User: How can a small binder hold on to a helical surface where greasy side chains lie among charged ones? The target is the flagellar protein FliT from Halothiobacillus, and the binder has 80 residues.

Target: MAAPLPSVLVDRLSLLQRLGSEVDAEAVLWLADRTGAHDETALNSIAEARRMIELTVDMAMAADYAEHPMVLAMRDEWEQRFARIKIEMKDKYKSLADSLQQQAQQTRAVRAYMSTQGASF

Starting binder: NPITREEIARMVRSQPDVPESDYEAVIDAVADGVEAVNPDGDGSPEEQRASARWFLEQAKKLGAIKRAYDGLDDDDELAR

This is the structural model for those sequences.
């Protein structure tokens, strides 16, 4: 049986639950976005969550609650969330890199075609 | 008249949102993109600079994603 958590840790774990919902929502918008408008908001929300996790783990360790079931569950949930987000980041990186290469290749093909048409100038 | 690597470097270094650690990679990506689009250097000066600006914006997006990904890979808060 685990001892009850101090209220300050319960408050931090509740905050992390809300941040998790916000990170997930921003990731959906970020992944759908082709303009970059959501880049800053999404990446900032991830950074804020990382800072809050670090502070919460430090607090739990200092108070000797690092192995409490609720603390372990929070760490596991965020580890899984970040693993999903890393996959999404990799996919978006590749999609953007592929688009960049396609754009360059299409422009080069058009120029080569125009050259071989021998337009009199 | 054709855009040069030195001009591309000045464009990249003038960007407030590109960290110094990314400069060479971003310069290379822009230079490679401009070369891929116009290998003979015979596009108009306006076309060359428009291409460079476009590739610069894409390279910045790629860099931001990569830095965020690397930050998550190196995060040791969850390993404690």
């Amino acid at each position: 049986m685990a001892a009850p958590l101090p209220s300050v840790l319960v408050d931090r774990l509740s905050l992390l639950q809300r941040l998790g919902s916000e990170v997930d929502a921003e990731a959906v918008l970020w992944l759908a976005d082709r303009t970059g408008a959501h880049d800053e908001t999404a990446l900032n929300s991830i950074a804020e969550a990382r800072r809050m996790i670090e502070l919460t783990v430090d607090m739990a360790m200092a108070a000797d609650y690092a192995e409490h079931p609720m603390v372990l569950a929070m760490r596991d949930e965020w580890e899984q969330r970040f693993a999903r987000i890393k996959i999404e980041m990799k996919d978006k990186y590749k999609s953007l890199a592929d688009s960049l290469q396609q754009q360059a290749q299409q422009t080069r093909a058009v120029r080569a075609y125009m050259s071989t048409q021998g337009a009199s100038f | 008249n054709p855009i040069t690597r030195e001009e591309i470097a000045r464009m990249v270094r003038s960007q407030p949102d590109v960290p110094e650690s990314d400069y060479e990679a971003v310069i290379d990506a822009v230079a490679d993109g401009v070369e891929a689009v116009n290998p003979d250097g015979d596009g108009s000066p306006e076309e060359q600079r428009a291409s460079a600006r476009w590739f610069l914006e894409q390279a910045k997006k790629l860099g931001a994603i990569k830095r965020a990904y690397d930050g998550l890979d190196d995060d040791d808060e969850l390993a404690r």

Expert: It must cover nonpolar patches without stranding charges away from water. Here the binder's third helix runs along the site, with its second helix and loops alongside. Every structure and outcome is a prediction, with no measured affinity behind it. Each step changes the incumbent, the best binder so far.

User: Does changing Glu35 to Asp, Glu47 to Tyr and Leu62 to Phe disrupt association?

Expert: Yes, predicted association is severely disrupted, with no reliable pose. Glu35 only grazed target Arg108, but Glu47 paired with target Arg111, and Leu62 nestled against target Tyr93, Leu96 and Ala97. Lost charge pairing or an oversized ring could be responsible.

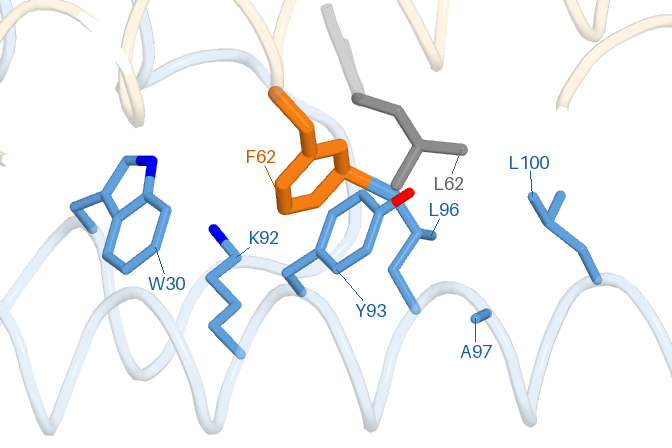
Leu62 to Phe near target Tyr93, Leu96 and Ala97, with the old side chain gray, the new one orange and target residues blue. Throughout, dashed lines are the polar contacts of just the one model drawn; the text follows the consensus of the predictions, so the two can differ.

User: Is the version with Gly43 to Tyr, Tyr69 to Asp and Leu78 to Asp a better binder?

Expert: No, it is predicted to be far poorer, with no dependable placement. Gly43 was peripheral, whereas Tyr69 lay against target Lys86 and Met89, and Leu78 against target Trp78, Glu79 and Phe82. Aspartates probably suit those largely nonpolar contacts badly.

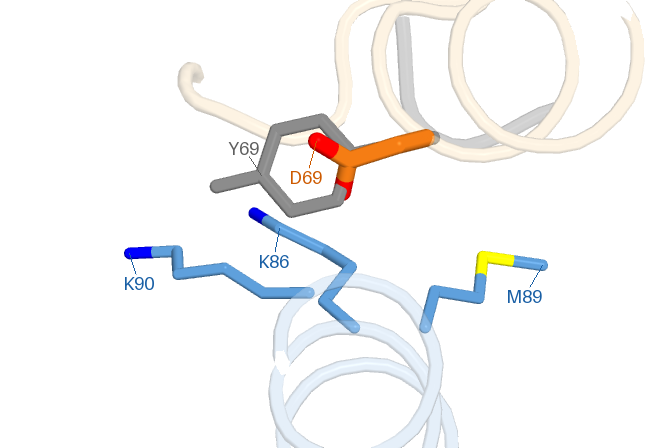
Tyr69 to Asp, overlaid on the incumbent's pose, near target Lys86, Met89 and Lys90.

User: With Lys61 to Arg, is binding tighter or looser?

Expert: Tighter, in the prediction, making this the incumbent. Like lysine, the arginine leans on target Leu96 from the third helix, but it adds a salt bridge to target Asp39. Its longer reach plausibly outweighs the nearby positive charge of target Lys92.

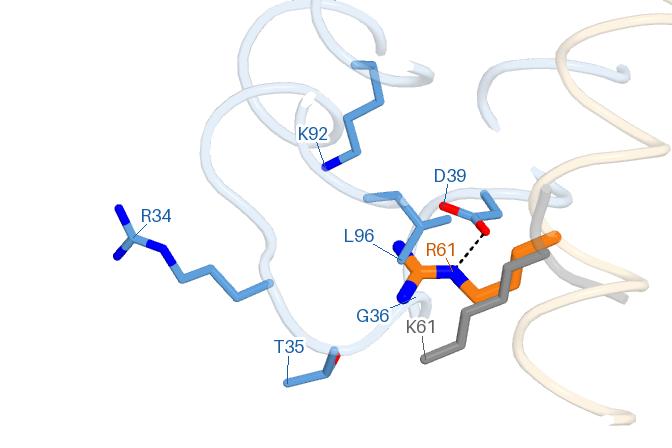
Lys61 to Arg near target Asp39, Lys92 and Leu96.

User: What is the impact of Asn38 to Leu, Arg61 to Lys and Glu77 to Leu?

Expert: Strongly negative, the predictions say. Lys61 loses the bridge to target Asp39, and Leu38 largely lets go of target Arg111. Leu77 trades a backbone hydrogen bond with target Arg75 for contact with target Ile53. The lost bridge likely contributes.

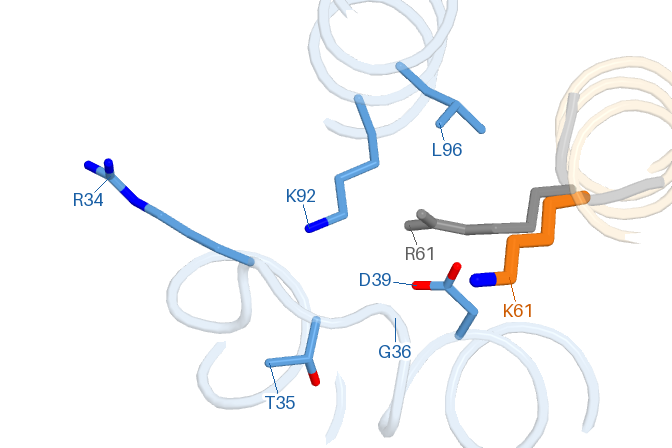
Arg61 to Lys near target Asp39 and Leu96.

User: Does Leu62 to Glu gain or lose affinity?

Expert: It loses much of its predicted affinity, and no credible pose remains. This lone change puts a carboxylate against target Tyr93, Leu96 and Ala97, which presumably cannot repay the cost of stripping away its water.

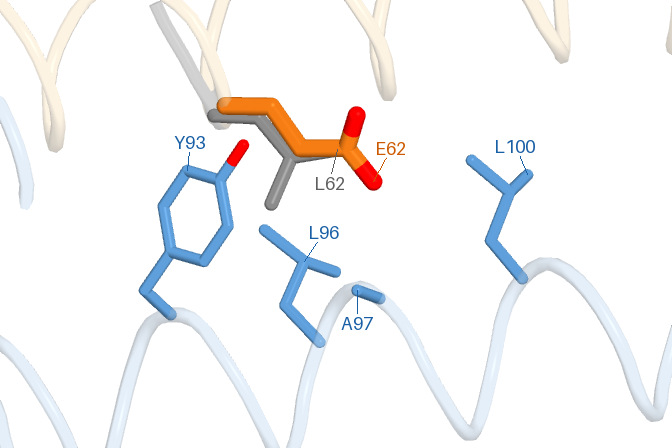
Leu62 to Glu, overlaid on the incumbent's pose, near target Tyr93, Leu96 and Ala97.

User: Do Pro39 to Glu, Arg61 to Thr and Leu72 to Phe disrupt association?

Expert: Yes, badly in the model, leaving the pose uncertain. Pro39 only skimmed target Arg108. Threonine cannot replace the salt bridge at 61, and phenylalanine may crowd the space Leu72 filled among target Ile46, Arg50, Phe82, Lys86 and Met89.

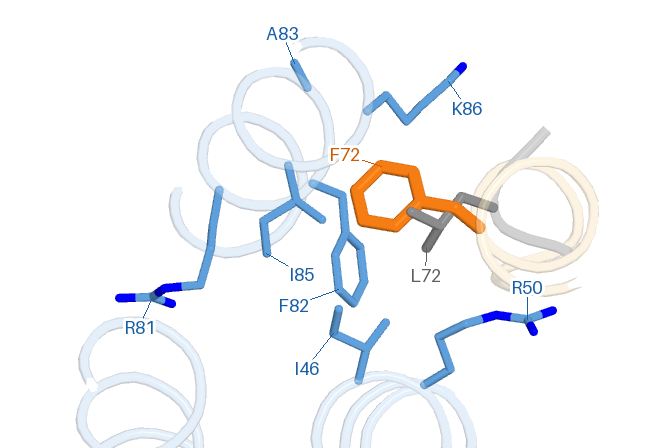
Leu72 to Phe, overlaid on the incumbent's pose, near target Ile46, Arg50 and Phe82.

User: Do Gly33 to Leu, Asn38 to Tyr and Tyr69 to Phe make a better binder?

Expert: Yes, it is predicted to be better, and all three carry forward. Leu33, on the second helix, reaches target Leu100 and Gln101, where glycine made no lasting contact. Tyr38 still rests on target Arg111, and Phe69 keeps tyrosine's partners. Leucine's added nonpolar surface is a plausible cause, though not isolated.

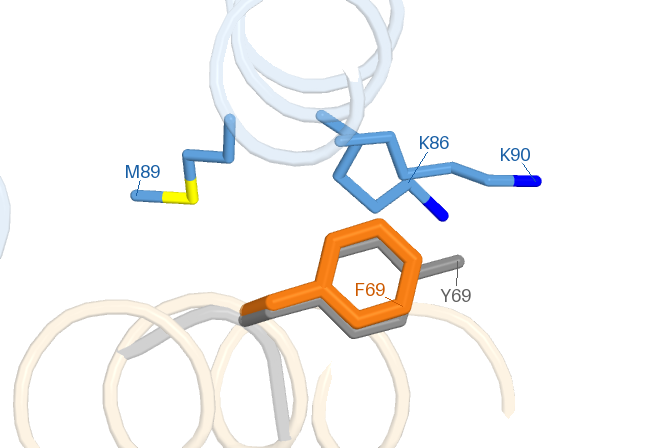
Tyr69 to Phe near target Lys86, Met89 and Lys90.

User: Is binding tighter or looser with Pro39 to Leu, Gly43 to Pro and Gly71 to Thr?

Expert: Much looser, as modelled. Position 39 leaves target Arg108, Pro43 touches nothing consistently, and Thr71 leans on target Arg50 instead of making glycine's backbone hydrogen bond. The binder shifts, pulling Leu33 off target Leu100 and Val37 off target Ala104 and Thr107. Rearranging the loop's prolines may have altered its shape.

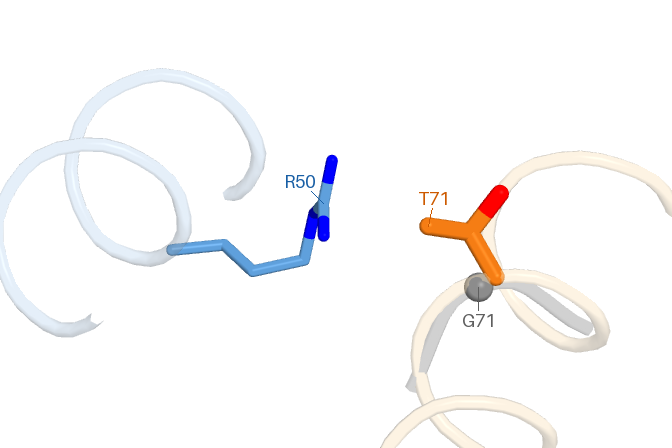
Gly71 to Thr beside target Arg50.

User: How would you describe the impact of Val37 to Ile, Gly43 to Glu and Arg61 to Ile?

Expert: Very negative, by prediction, with no trustworthy pose. Val37 fitted against target Ala104 and Thr107, where extra bulk may not fit, while Gly43 just brushed target Arg111. Isoleucine at 61 cannot pair with target Asp39.

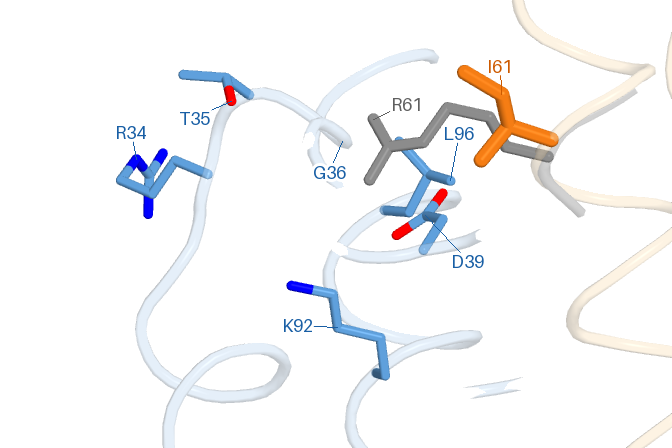
Arg61 to Ile, overlaid on the incumbent's pose, near target Asp39 and Leu96.

User: Does Leu72 to Lys gain or lose affinity?

Expert: Predicted affinity falls sharply, and the binder finds no convincing position. Lysine brings charge to target Ile46, Phe82 and Met89, with the positive target Arg50 and Lys86 close by. Both burial and repulsion could hurt.

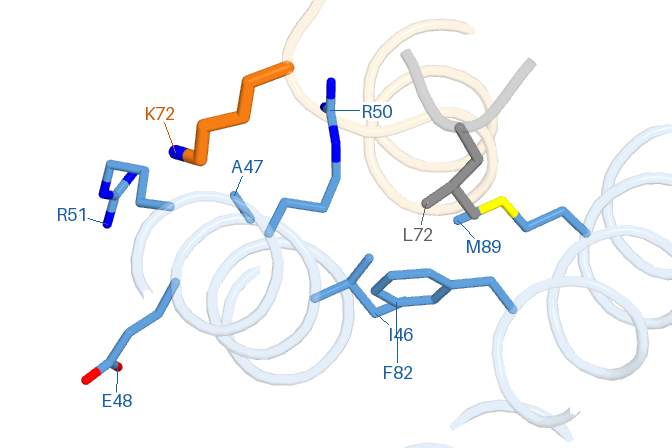
Leu72 to Lys, overlaid on the incumbent's pose, near target Ile46, Arg50, Phe82 and Met89.

User: Does Leu72 to Glu disrupt association?

Expert: Yes, greatly, in the prediction. Glutamate holds none of leucine's contacts despite the positive neighbours, and Ala68 and Gly71 lose target Met89 and Arg50 respectively. Since both charges fare badly, this pocket apparently needs nonpolar filling.

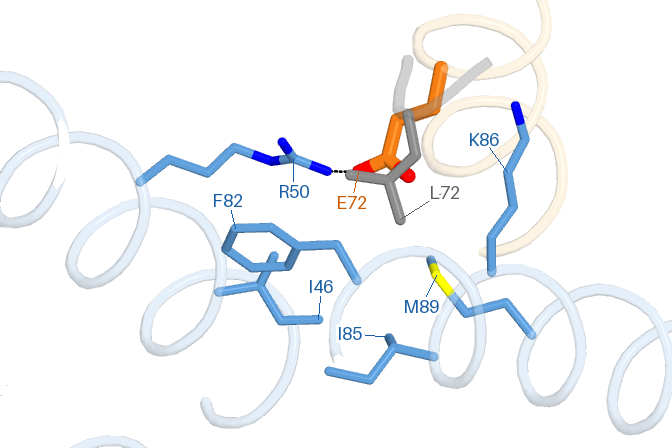
Leu72 to Glu near target Ile46, Arg50, Phe82 and Lys86.

User: Is the version with Asp32 to Ser, Asp76 to Leu and Arg80 to Glu better?

Expert: No, they are predicted to be on par, so the incumbent stays. Ser32 gains a hydrogen bond to target Gln101. Leu76 swaps a salt bridge with target Lys86 for packing against it and target Glu79, and position 80 loses only a glancing contact. These exchanges may cancel or simply matter little.

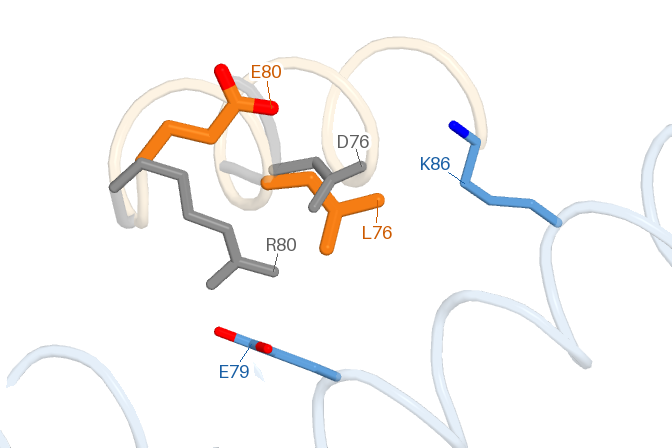
Asp76 to Leu and Arg80 to Glu near target Glu79 and Lys86.

User: With Pro2 to Ala, Ala68 to Val and Asp73 to Ser, is binding tighter or looser?

Expert: Tighter, as computed, and this becomes the incumbent. Val68 extends alanine's contact with target Met89 to target Leu43 and Ile46. Position 2 stays off the interface, and Ser73 gives up a salt bridge to target Lys86. Fuller packing at 68 is the likeliest explanation, though the changes come together.

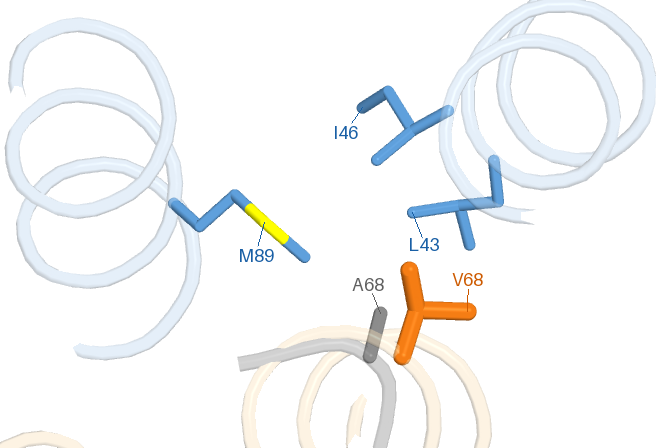
Ala68 to Val near target Leu43, Ile46 and Met89.

User: What is the impact of Leu33 to Pro, Lys66 to Tyr and Leu78 to His?

Expert: Heavily negative, in the model, with no settled pose. Lys66 and Leu78 contributed little contact by this stage. Proline removes the leucine covering target Leu100 and Gln101 and may also kink the second helix, making it the main suspect.

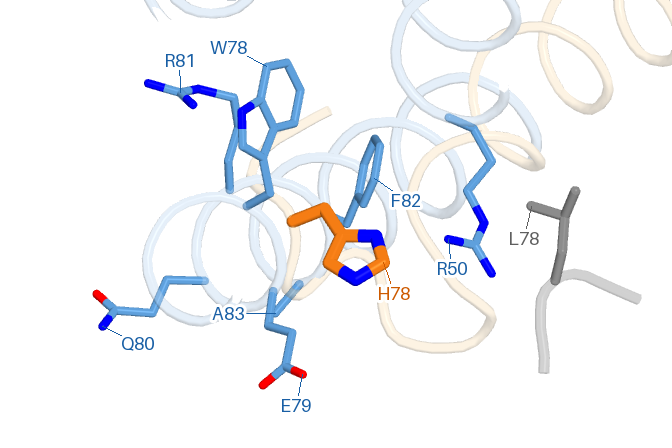
Leu78 to His, overlaid on the incumbent's pose, near target Trp78, Glu79 and Phe82.

User: Do Tyr38 to Ala, Gly43 to Gln and Ser73 to Gln gain or lose affinity?

Expert: They bring a large predicted loss. Positions 38 and 43 lose touch with target Arg111, and the backbone hydrogen bonds to it from Val37 and Asp42 vanish. Gln73 gains a hydrogen bond to target Lys86, and Asp75 a bridge to target Arg50, but these apparently cannot compensate.

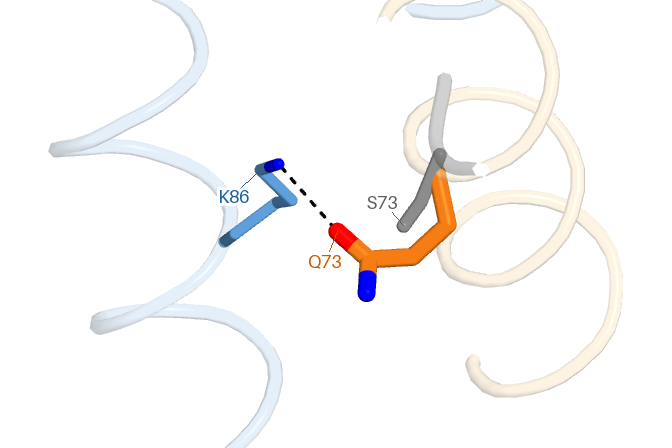
Ser73 to Gln beside target Lys86.

User: Do Leu33 to Gly, Tyr38 to Phe and Arg61 to Lys disrupt association?

Expert: Yes, predicted association suffers greatly. Phe38 stays against target Arg111, but Gly33 abandons target Leu100 and Gln101, and Lys61 keeps target Leu96 without bridging to target Asp39. Undoing these earlier gains probably explains much of the decline.

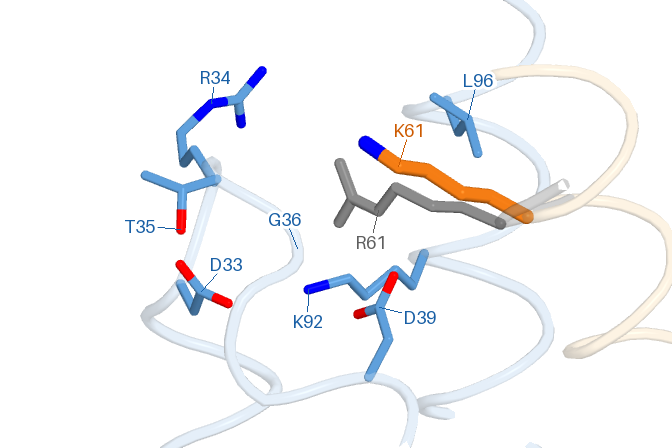
Arg61 to Lys near target Gly36, Asp39 and Leu96.

User: Which design comes out best?

Expert: The one carrying Pro2 to Ala, Gly33 to Leu, Asn38 to Tyr, Lys61 to Arg, Ala68 to Val, Tyr69 to Phe and Asp73 to Ser. It is predicted to bind far better than the start, with a confidently modelled interface.

Final binder: NAITREEIARMVRSQPDVPESDYEAVIDAVADLVEAVYPDGDGSPEEQRASARWFLEQAKRLGAIKRVFDGLSDDDELAR

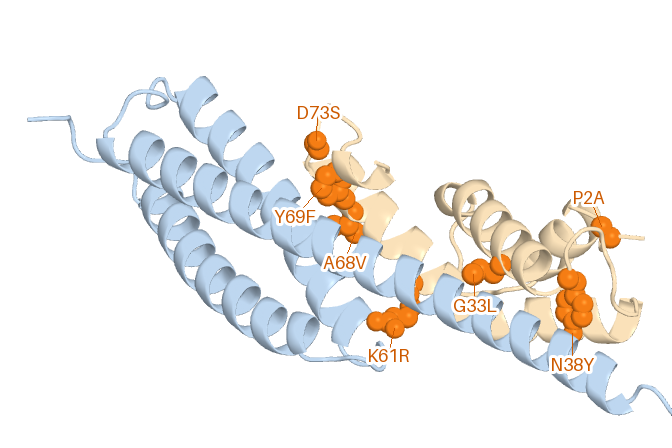
The whole final complex, with the target pale blue, the binder pale orange and side chains differing from the start as orange spheres.

User: What does this target want from a binder?

Expert: The predictions favor a nonpolar face on the third helix: Leu62 against target Tyr93, Leu96 and Ala97, then Ile65, Val68 and Phe69 around target Met89, and Leu72 against target Ile46 and Phe82. Beside that face, they favor arginine over lysine at 61, where it reaches target Asp39.

They also favor Leu33 on target Leu100, Val37 on target Ala104 and Thr107, and a loop that holds target Arg111 through Tyr38 and Asp42, though this support comes from contacts and combined changes.

The clearest things to avoid are glutamate at 62 and either charge at 72. More tentatively, avoid larger rings at those positions, proline in the second helix and shorter side chains at 61.